Antibody design against a Chloroflexota lipoyl-binding domain

The target is a lipoyl-binding domain-containing protein from Chloroflexota, or possibly one domain of it. The site is an acidic surface of strands and loops, and the binder is an antibody Fv, numbered sequentially along each chain. All structures here, and all gains and losses in binding, are calculated rather than measured.

Target sequence: MALIEVKMPKYGMTMTHGIIAKWHVSEGDHIEKGQPLLTIETEKVSTDLEAPASGTVVELTFAQDDEAEVGAVIAYIEES

Starting Fv: VH: QVQLVQSGGGLVKPGGSLRLSCAASGFNFRYSFMSWIRQAPGKGLEWVSDIERGSDEAEYADFVKGRLTISRDNVKNSMYLHMNSLRVEDTAVYYCARLIPSKAVWGQGTLVTVSA VL: EIVMTQSPGTLSLSPGETATLSCRASQMVSKFYLAWYQQRRGQAPRLLIYGASKRHTDTPDRFRGSGSGTDFILTISRLEPEDFAVYYCQYRDDGPATFGQGTKLEIK

Folding the sequences together gives this model.
């Protein structure tokens, strides 16, 4: 079993941070690889970030409506 | 009901030892980053130690290296601070805490008094 | 090592007044990892503000955080008796948590 870090992605060359517009899961939920995990908003785009692995959501590091820097860990998944 | 419940403090002579306990509930303890923070009487908050997610890998403040050891027991959902070679300046309330960017959970604090 | 310096050390005010608490970092820091804690006598610290300006759950709207770079401010409007406490700023990105030395807000 592995602990998977989910990081705030970089969607544009000048992007420094993104907003977590919506979490589609709660801590303790099961999620499947490819399932929408959250909606990220930037100045230019709004898009879903999909779960990179199937497993249990361990921690959501930032709340809905929070800002997080590119590269910050925003969630942890325990891979099943 | 996310909660950290502490125990194990007390009075000890210089050079003595204690083990502080921190029992966790309401969250995934095994994969949580956890910390010990202390506060000497009438003084501010001071970082002591961290333990990594899913392991016993740890970091320590310089003033406690070699004397304090942090550990976790994922069966009991408990974190420990093993304290050795205690000095009078170690007298403080010791808090266990889960501190992440958007959340903080603190234990109630455990008083350690080191006195001749 | 980043050092957080708070001022004033003690602030004496009456209920209904506005308190302004300052926290200065020794170097540029990311505001996304800057937090404010309240500690009432005999209690554990309580998270009030995170990300420099985001109110944590149950933090009254009279508590407002601001700032970036090296200078951060906590403003408490319409002071109530329960606001009489010590306030700490705290910074932690991926290293040790660094706390300011605290500002004691006492009722005049």
């Amino acid at each position: 079993m592995a602990l998977i870090e989910v990081k705030m992605p970089k969607y544009g060359m000048t992007m420094t941070h993104g907003i977590i517009a919506k979490w589609h899961v709660s801590e303790g939920d099961h999620i499947e690889k490819g399932q929408p995990l959250l909606t990220i908003e930037t100045e230019k785009v709004s898009t879903d970030l999909e779960a990179p692995a199937s497993g249990t959501v361990v921690e959501l590091t930032f709340a809905q409506d929070d800002e997080a820097e590119v590269g910050a860990v925003i969630a942890y998944i325990e891979e099943s | 009901q996310v909660q950290l419940v502490q125990s194990g403090g007390g009075l000890v002579k210089p050079g003595g030892s204690l083990r502080l306990s921190c029992a966790a509930s309401g969250f995934n303890f095994r994969y949580s980053f956890m910390s010990w923070i202390r506060q000497a009487p009438g003084k501010g908050l001071e970082w002591v130690s961290d333990i990594e997610r899913g392991s016993d890998e740890a970091e320590y403040a310089d003033f406690v290296k070699g004397r304090l050891t942090i550990s976790r027991d994922n069966v009991k959902n408990s974190m420990y601070l093993h304290m050795n070679s205690l000095r009078v300046e170690d007298t403080a309330v010791y808090y266990c805490a889960r501190l992440i960017p958007s959340k903080a959970v603190w234990g109630q604090g455990t008083l350690v008094t080191v006195s001749a | 090592e980043i050092v957080m310096t708070q001022s004033p050390g003690t602030l004496s005010l009456s209920p209904g007044e506005t308190a302004t608490l300052s926290c200065r970092a020794s170097q540029m820091v990311s505001k996304f990892y800057l937090a404010w804690y309240q500690q009432r006598r005999g209690q554990a610290p309580r998270l009030l503000i995170y990300g420099a300006s985001k109110r944590h759950t149950d933090t009254p709207d009279r508590f407002r955080g601001s700032g970036s770079g090296t200078d951060f401010i906590l403003t408490i409007s319409r002071l109530e008796p329960e606001d009489f406490a010590v306030y700490y700023c705290q910074y932690r990105d991926d290293g040790p948590a660094t706390f300011g030395q605290g500002t004691k807000l006492e009722i005049k």

Initially, VH lies against target residues Val58 to Phe62 and reaches Glu27, Tyr76 and Glu78, while VL covers His17 and the stretch from Asp65 to Glu69. Each mutant is built on and compared with the template, meaning the best design so far. Binder residues are marked VH or VL, and their contact partners belong to the target.

The first mutant combines VH Ile100Thr with VL Lys31Gly. The isoleucine packs against Glu59, and the lysine just grazes Glu67. Predicted binding is weaker, so the starting Fv remains the template. The threonine only brushes Glu59 and Thr61, the glycine makes no lasting contact, and VL Lys54 loses its salt bridge to Asp66. Reduced packing and the loss of a positive charge near an acidic surface may both contribute.

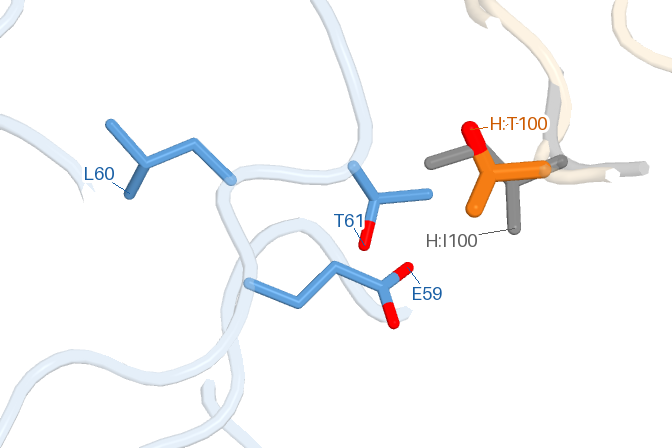
VH Ile100Thr near target Glu59, Leu60 and Thr61, with the old side chain in gray, the new one in orange and target residues in blue. The close-ups each come from a single predicted structure, whose polar contacts are dashed; the text goes by what most predictions agree on, which may be fewer bonds.

VL Phe32Leu and VL Tyr50Asp replace a ring resting on His17, Glu67 and Glu69 and a framework tyrosine that packs against and hydrogen-bonds to Asp66. The mutant is predicted to bind much more weakly and is dropped. No reliable complex emerges. Leucine offers less flat surface than phenylalanine, and the new aspartate would probably repel Asp66.

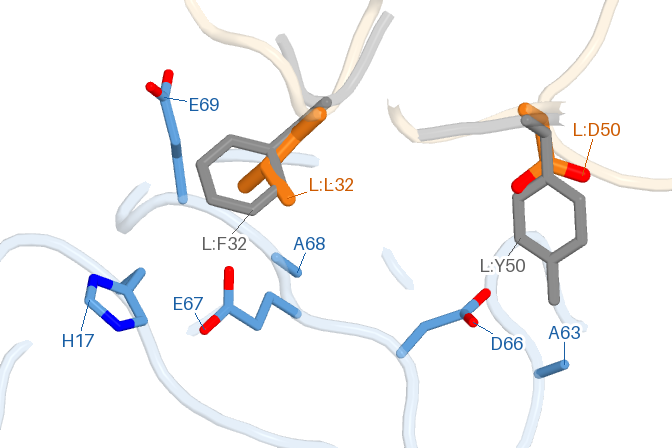
VL Phe32Leu and Tyr50Asp with target His17 and Asp66 to Glu69.

Next, VL Ser30Tyr is paired with VL Tyr50Glu, changing the hydrogen-bond partners of Glu69 and Asp66 respectively. Predicted binding is far weaker, and the template stays. The Fv's position on the target becomes uncertain. An acid facing Asp66 is again a suspect, although the bulky tyrosine may also fit poorly in the serine's place.

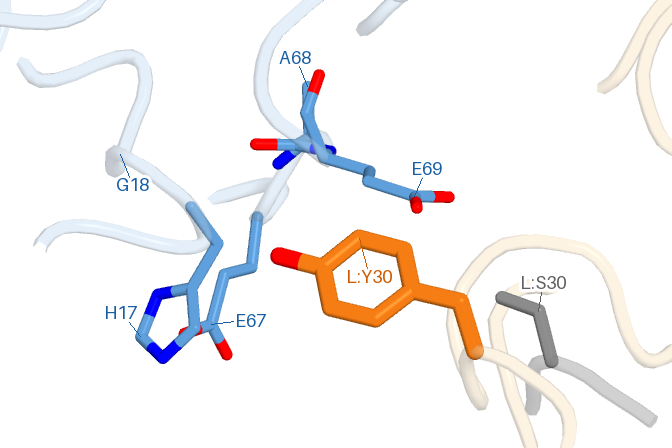
VL Ser30Tyr beside target His17, Glu67 and Glu69.

VL Tyr50Arg changes the same partner of Asp66, together with VL His56Phe at a position with no stable target contact. Predicted binding is stronger, and this mutant becomes the template. The arginine packs against Asp66 and forms a salt bridge with it, while the phenylalanine stays out of contact. Charge complementarity at VL 50 would explain both this result and those with the acids, though it is not tested alone.

The VH contacts shift too. VH Arg30 gains a salt bridge to Glu78, VH Arg98 switches from Glu59 to Glu27, VH Arg53 trades packing on Leu3 for packing on Glu59, and VH Asn28 loosens from Val58.

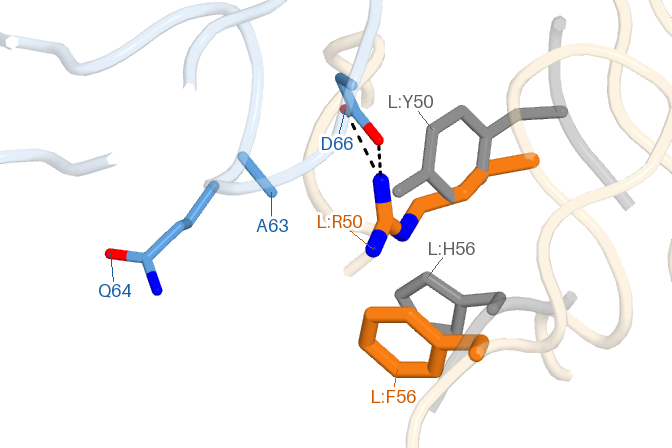
VL Tyr50Arg and His56Phe, shown with target Ala63, Gln64 and Asp66.

VH Arg30Asn and VH Arg53Lys alter the salt-bridge partners of Glu78 and Glu59, the second of which also packs against Glu59 and Tyr76. Binding is much weaker in the prediction, so neither is kept. The model finds no convincing placement. Asparagine lacks the charge, and lysine keeps it but may not reproduce the reach and flat packing surface of arginine.

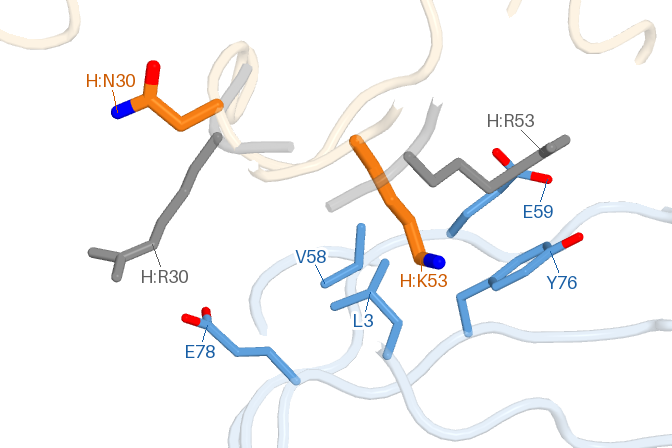
VH Arg53Lys and Arg30Asn overlaid on the template's pose, near target Glu59, Tyr76 and Glu78.

Another mutant carries VH Gly54Asp and VH Ser102Thr. The glycine lightly touches Met1 and Leu3. The serine, in CDR-H3, hydrogen-bonds to the backbone of Leu60 and Thr61, pairs its own backbone with that of Thr61, and packs against Phe62 and Ala63. Predicted binding is far weaker, leaving the template unchanged. The binding mode is unresolved. Threonine's extra methyl group may crowd a close backbone contact, and the aspartate adds negative charge against an acidic target.

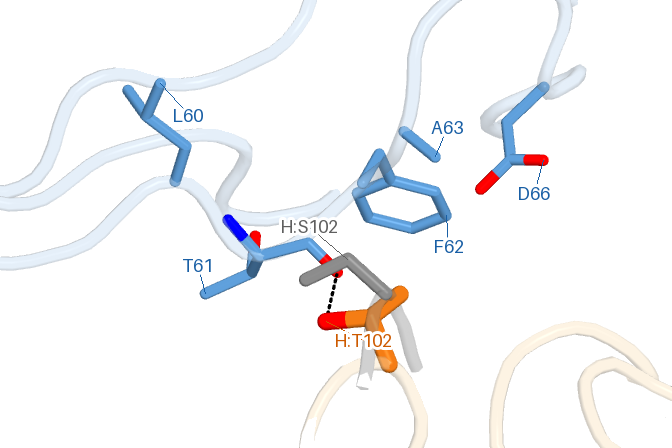
VH Ser102Thr against target Leu60 to Ala63.

VH Ser102Pro changes that serine again, along with VH Arg98Thr at the salt bridge to Glu27. This pair gives much weaker predicted binding and is discarded. The proline packs against Thr61, Phe62 and Ala63, but it has neither a hydroxyl nor a backbone NH, and the hydrogen bonds disappear. The threonine has no persistent contact, and VH Pro101 leaves Thr61 and Phe62. New contacts from VH Ile100 to Thr61 and VH Lys103 to Glu59 apparently cannot compensate.

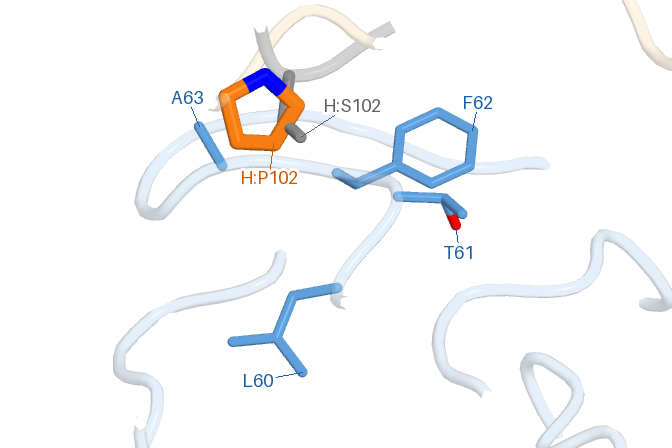
VH Ser102Pro alongside target Leu60, Thr61, Phe62 and Ala63.

With VH Tyr31Asn and VL Ser30Arg, the affected contacts are the ring's packing on Glu78 and the serine's hydrogen bond to Glu69. The prediction is for far weaker binding, and the template holds. There is no trustworthy pose to inspect. Arginine might seem suited to Glu69, but it may be too large here, or losing the tyrosine ring may outweigh any benefit.

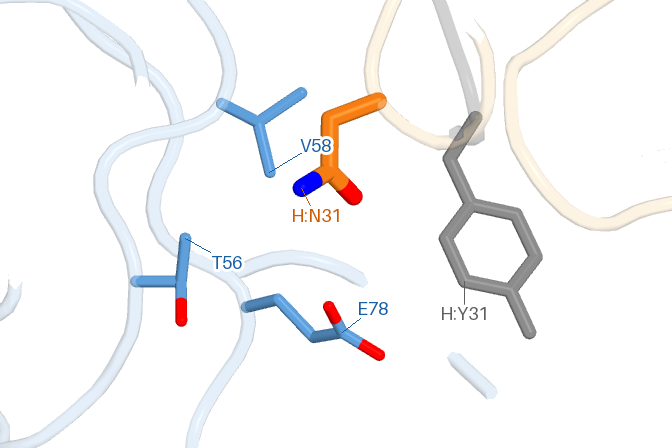
VH Tyr31Asn superimposed on the template's pose, with target Thr56, Val58 and Glu78.

VL Lys31Arg and VL Lys54Asn replace two lysines. In this template the first makes no consistent contact, and the second hydrogen-bonds to the backbone of Asp65. The mutant has stronger predicted binding and takes over as the template. The arginine forms a salt bridge with Glu67, while the asparagine keeps the Asp65 bond and adds one to Asp66. Arginine's broad charged tip probably engages Glu67 more readily, and a neutral amide may suffice at Asp66, which already pairs with VL Arg50. Either could account for the gain.

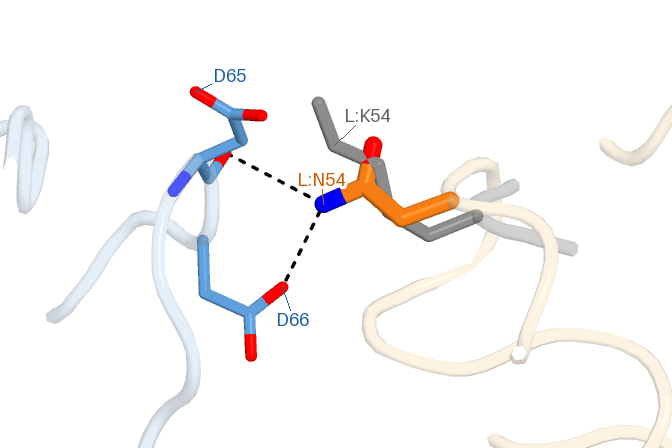
VL Lys54Asn next to target Asp65 and Asp66.

VL Phe32Lys replaces the ring now lying across His17, Glu67, Ala68 and Glu69, while VL Asn54Lys reverts the hydrogen-bond partner of Asp65 and Asp66. Predicted binding becomes much weaker, and both are set aside. The complex cannot be modelled with confidence. Since earlier templates accommodate VL Lys54, losing the ring is the likelier cause, even with a positive replacement between two glutamates.

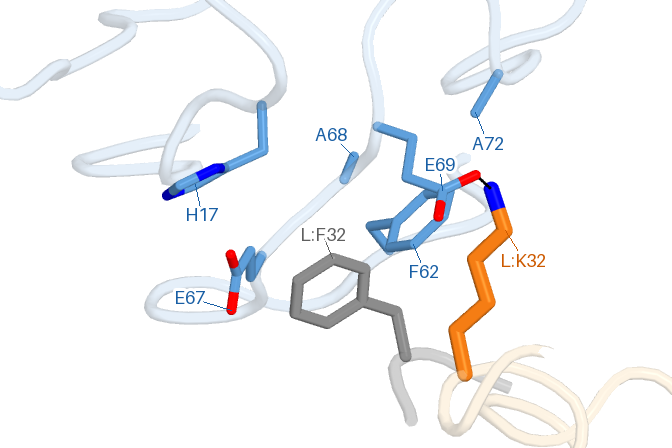
VL Phe32Lys among target His17, Glu67, Ala68 and Glu69.

VH Tyr31Lys comes with VH Arg53Leu. The tyrosine now packs against Met1 and Glu78, and the arginine still holds Glu59 and Tyr76. The template is retained, as this mutant's predicted binding is far weaker. It has no well-defined docking position. Leucine cannot form the Glu59 salt bridge, and a flexible lysine is probably a poor substitute for the ring's surface.

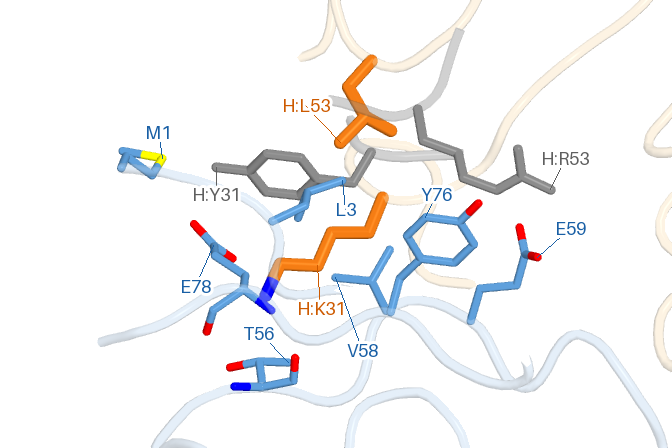
VH Tyr31Lys and Arg53Leu placed on the template's pose, near target Met1, Glu59, Tyr76 and Glu78.

VH Arg53Val removes the same arginine, and VH Pro101Leu replaces a proline resting on Thr61 and Phe62. Computed binding is much weaker, so the template is unchanged. The pose is again unreliable. Valine is short and uncharged, so it is unlikely to serve both Glu59 and Tyr76, and removing the proline may loosen CDR-H3.

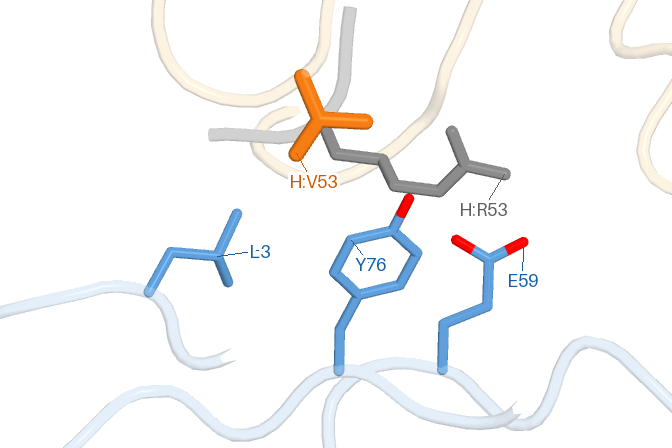
VH Arg53Val facing target Leu3, Glu59 and Tyr76.

The substitutions VH Tyr31Gln and VH Phe33Asn exchange two rings for amides. The tyrosine contacts Met1 and Glu78, whereas the phenylalanine only skims Glu59. Together they give far weaker predicted binding and are not adopted. No dependable structure of the complex results. Losing the tyrosine's packing is a plausible cause, and a polar residue at VH 33 might also disturb the antibody's own packing.

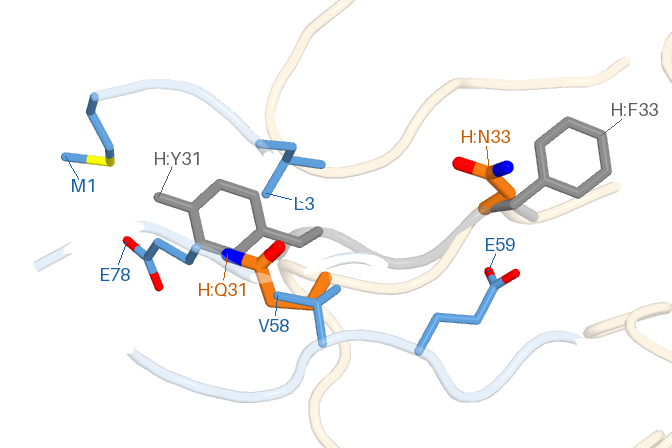
VH Tyr31Gln and Phe33Asn mapped onto the template's pose, with target Met1, Glu59 and Glu78.

VH Pro101Leu returns, this time with VL Phe32Tyr. The proline sits on Thr61 and Phe62, and the phenylalanine on His17 and Glu67 to Glu69. Predicted binding is much weaker, and the template stands. Yet the leucine keeps the proline's partners, the tyrosine loses Ala68 but hydrogen-bonds to Glu67, and VH Asn28 gains a hydrogen bond to Glu78. These contacts do not explain so large a drop. Because a pose survives here with VH Pro101Leu, its loss in the preceding mutant with that leucine more likely reflects VH Arg53Val.

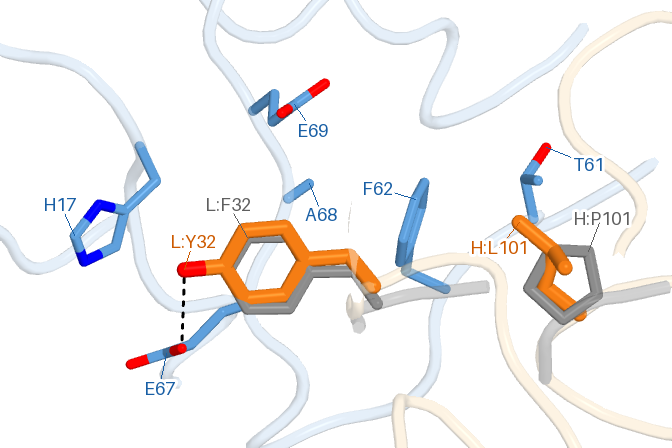
VL Phe32Tyr and VH Pro101Leu with target His17, Thr61, Phe62 and Glu67 to Glu69.

VH Ser102Glu and VL Ser30Thr change the serine bonded to the Leu60 and Thr61 backbone and the serine bonded to Glu69. The mutant is predicted to be a far weaker binder and is not carried forward. Its placement is uncertain. Glutamate is probably too long, and unfavorably charged, for a niche beside backbone carbonyls, though the threonine could also contribute.

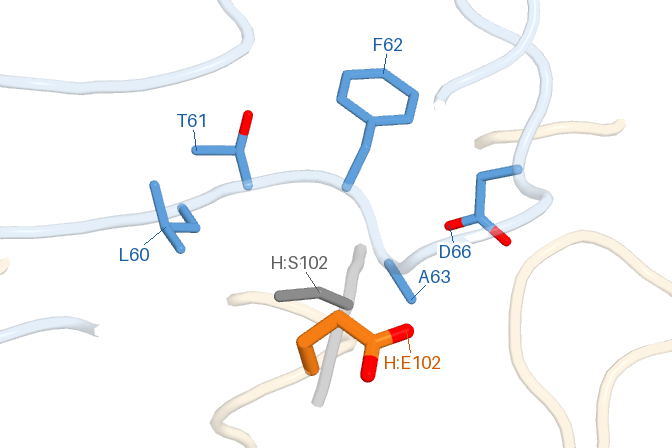
VH Ser102Glu near target Leu60 to Ala63 and Asp66.

VH Asn28Phe is combined with VH Phe33Leu. The asparagine makes only glancing contact with Thr56 and Val58, as does the phenylalanine with Glu59. Predicted binding is stronger, making this mutant the new template. The new ring at VH 28 packs against Glu27, Gly28, Thr56 and Val58, while the leucine remains marginal to the interface. Covering this partly nonpolar patch is the likely benefit, although the two substitutions are not separated.

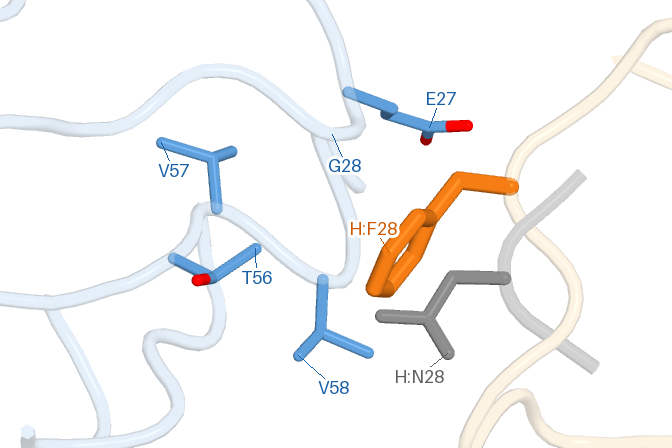
VH Asn28Phe over target Glu27, Gly28, Thr56 and Val58.

This design is the best overall, with a confidently modelled interface and much stronger predicted binding than the starting Fv. It carries VH Asn28Phe and Phe33Leu, plus VL Lys31Arg, Tyr50Arg, Lys54Asn and His56Phe.

Final Fv: VH: QVQLVQSGGGLVKPGGSLRLSCAASGFFFRYSLMSWIRQAPGKGLEWVSDIERGSDEAEYADFVKGRLTISRDNVKNSMYLHMNSLRVEDTAVYYCARLIPSKAVWGQGTLVTVSA VL: EIVMTQSPGTLSLSPGETATLSCRASQMVSRFYLAWYQQRRGQAPRLLIRGASNRFTDTPDRFRGSGSGTDFILTISRLEPEDFAVYYCQYRDDGPATFGQGTKLEIK

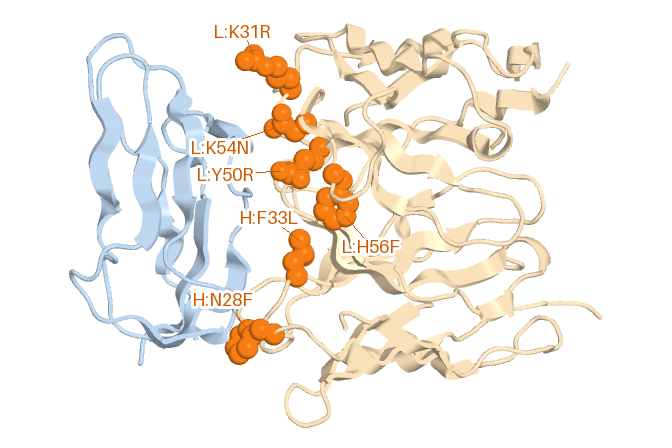
The final complex, with the target in pale blue, the binder in pale orange and side chains that differ from the start as orange spheres.

Because the substitutions come in pairs, the preference at any one position is an inference. The predictions favor basic residues matched to particular target acids: VH Arg30 to Glu78, VH Arg53 to Glu59, VH Arg98 and Lys103 to Glu27, VL Arg31 to Glu67, and VL Arg50 to Asp66. Small polar residues supply hydrogen bonds, from VH Ser102 to the Leu60 and Thr61 backbone, VL Ser30 to Glu69, and VL Asn54 to Asp66.

They also favor rings where there is surface to cover: VH Phe28 by Thr56 and Val58, VH Tyr31 on Glu78, and VL Phe32 across His17 and Glu67 to Glu69. VH Ile100 adds packing on Glu59, VH Pro101 on Thr61 and Phe62, and VL Tyr33 on Phe62.

The changes that the predictions disfavor are acids facing Asp66, larger side chains in place of VH Ser102 or VL Ser30, and replacements for VH Arg53 or Pro101, even lysine for the arginine. Positive charge alone does not appear to be enough, and it should not come at the cost of the rings at VH 31 and VL 32.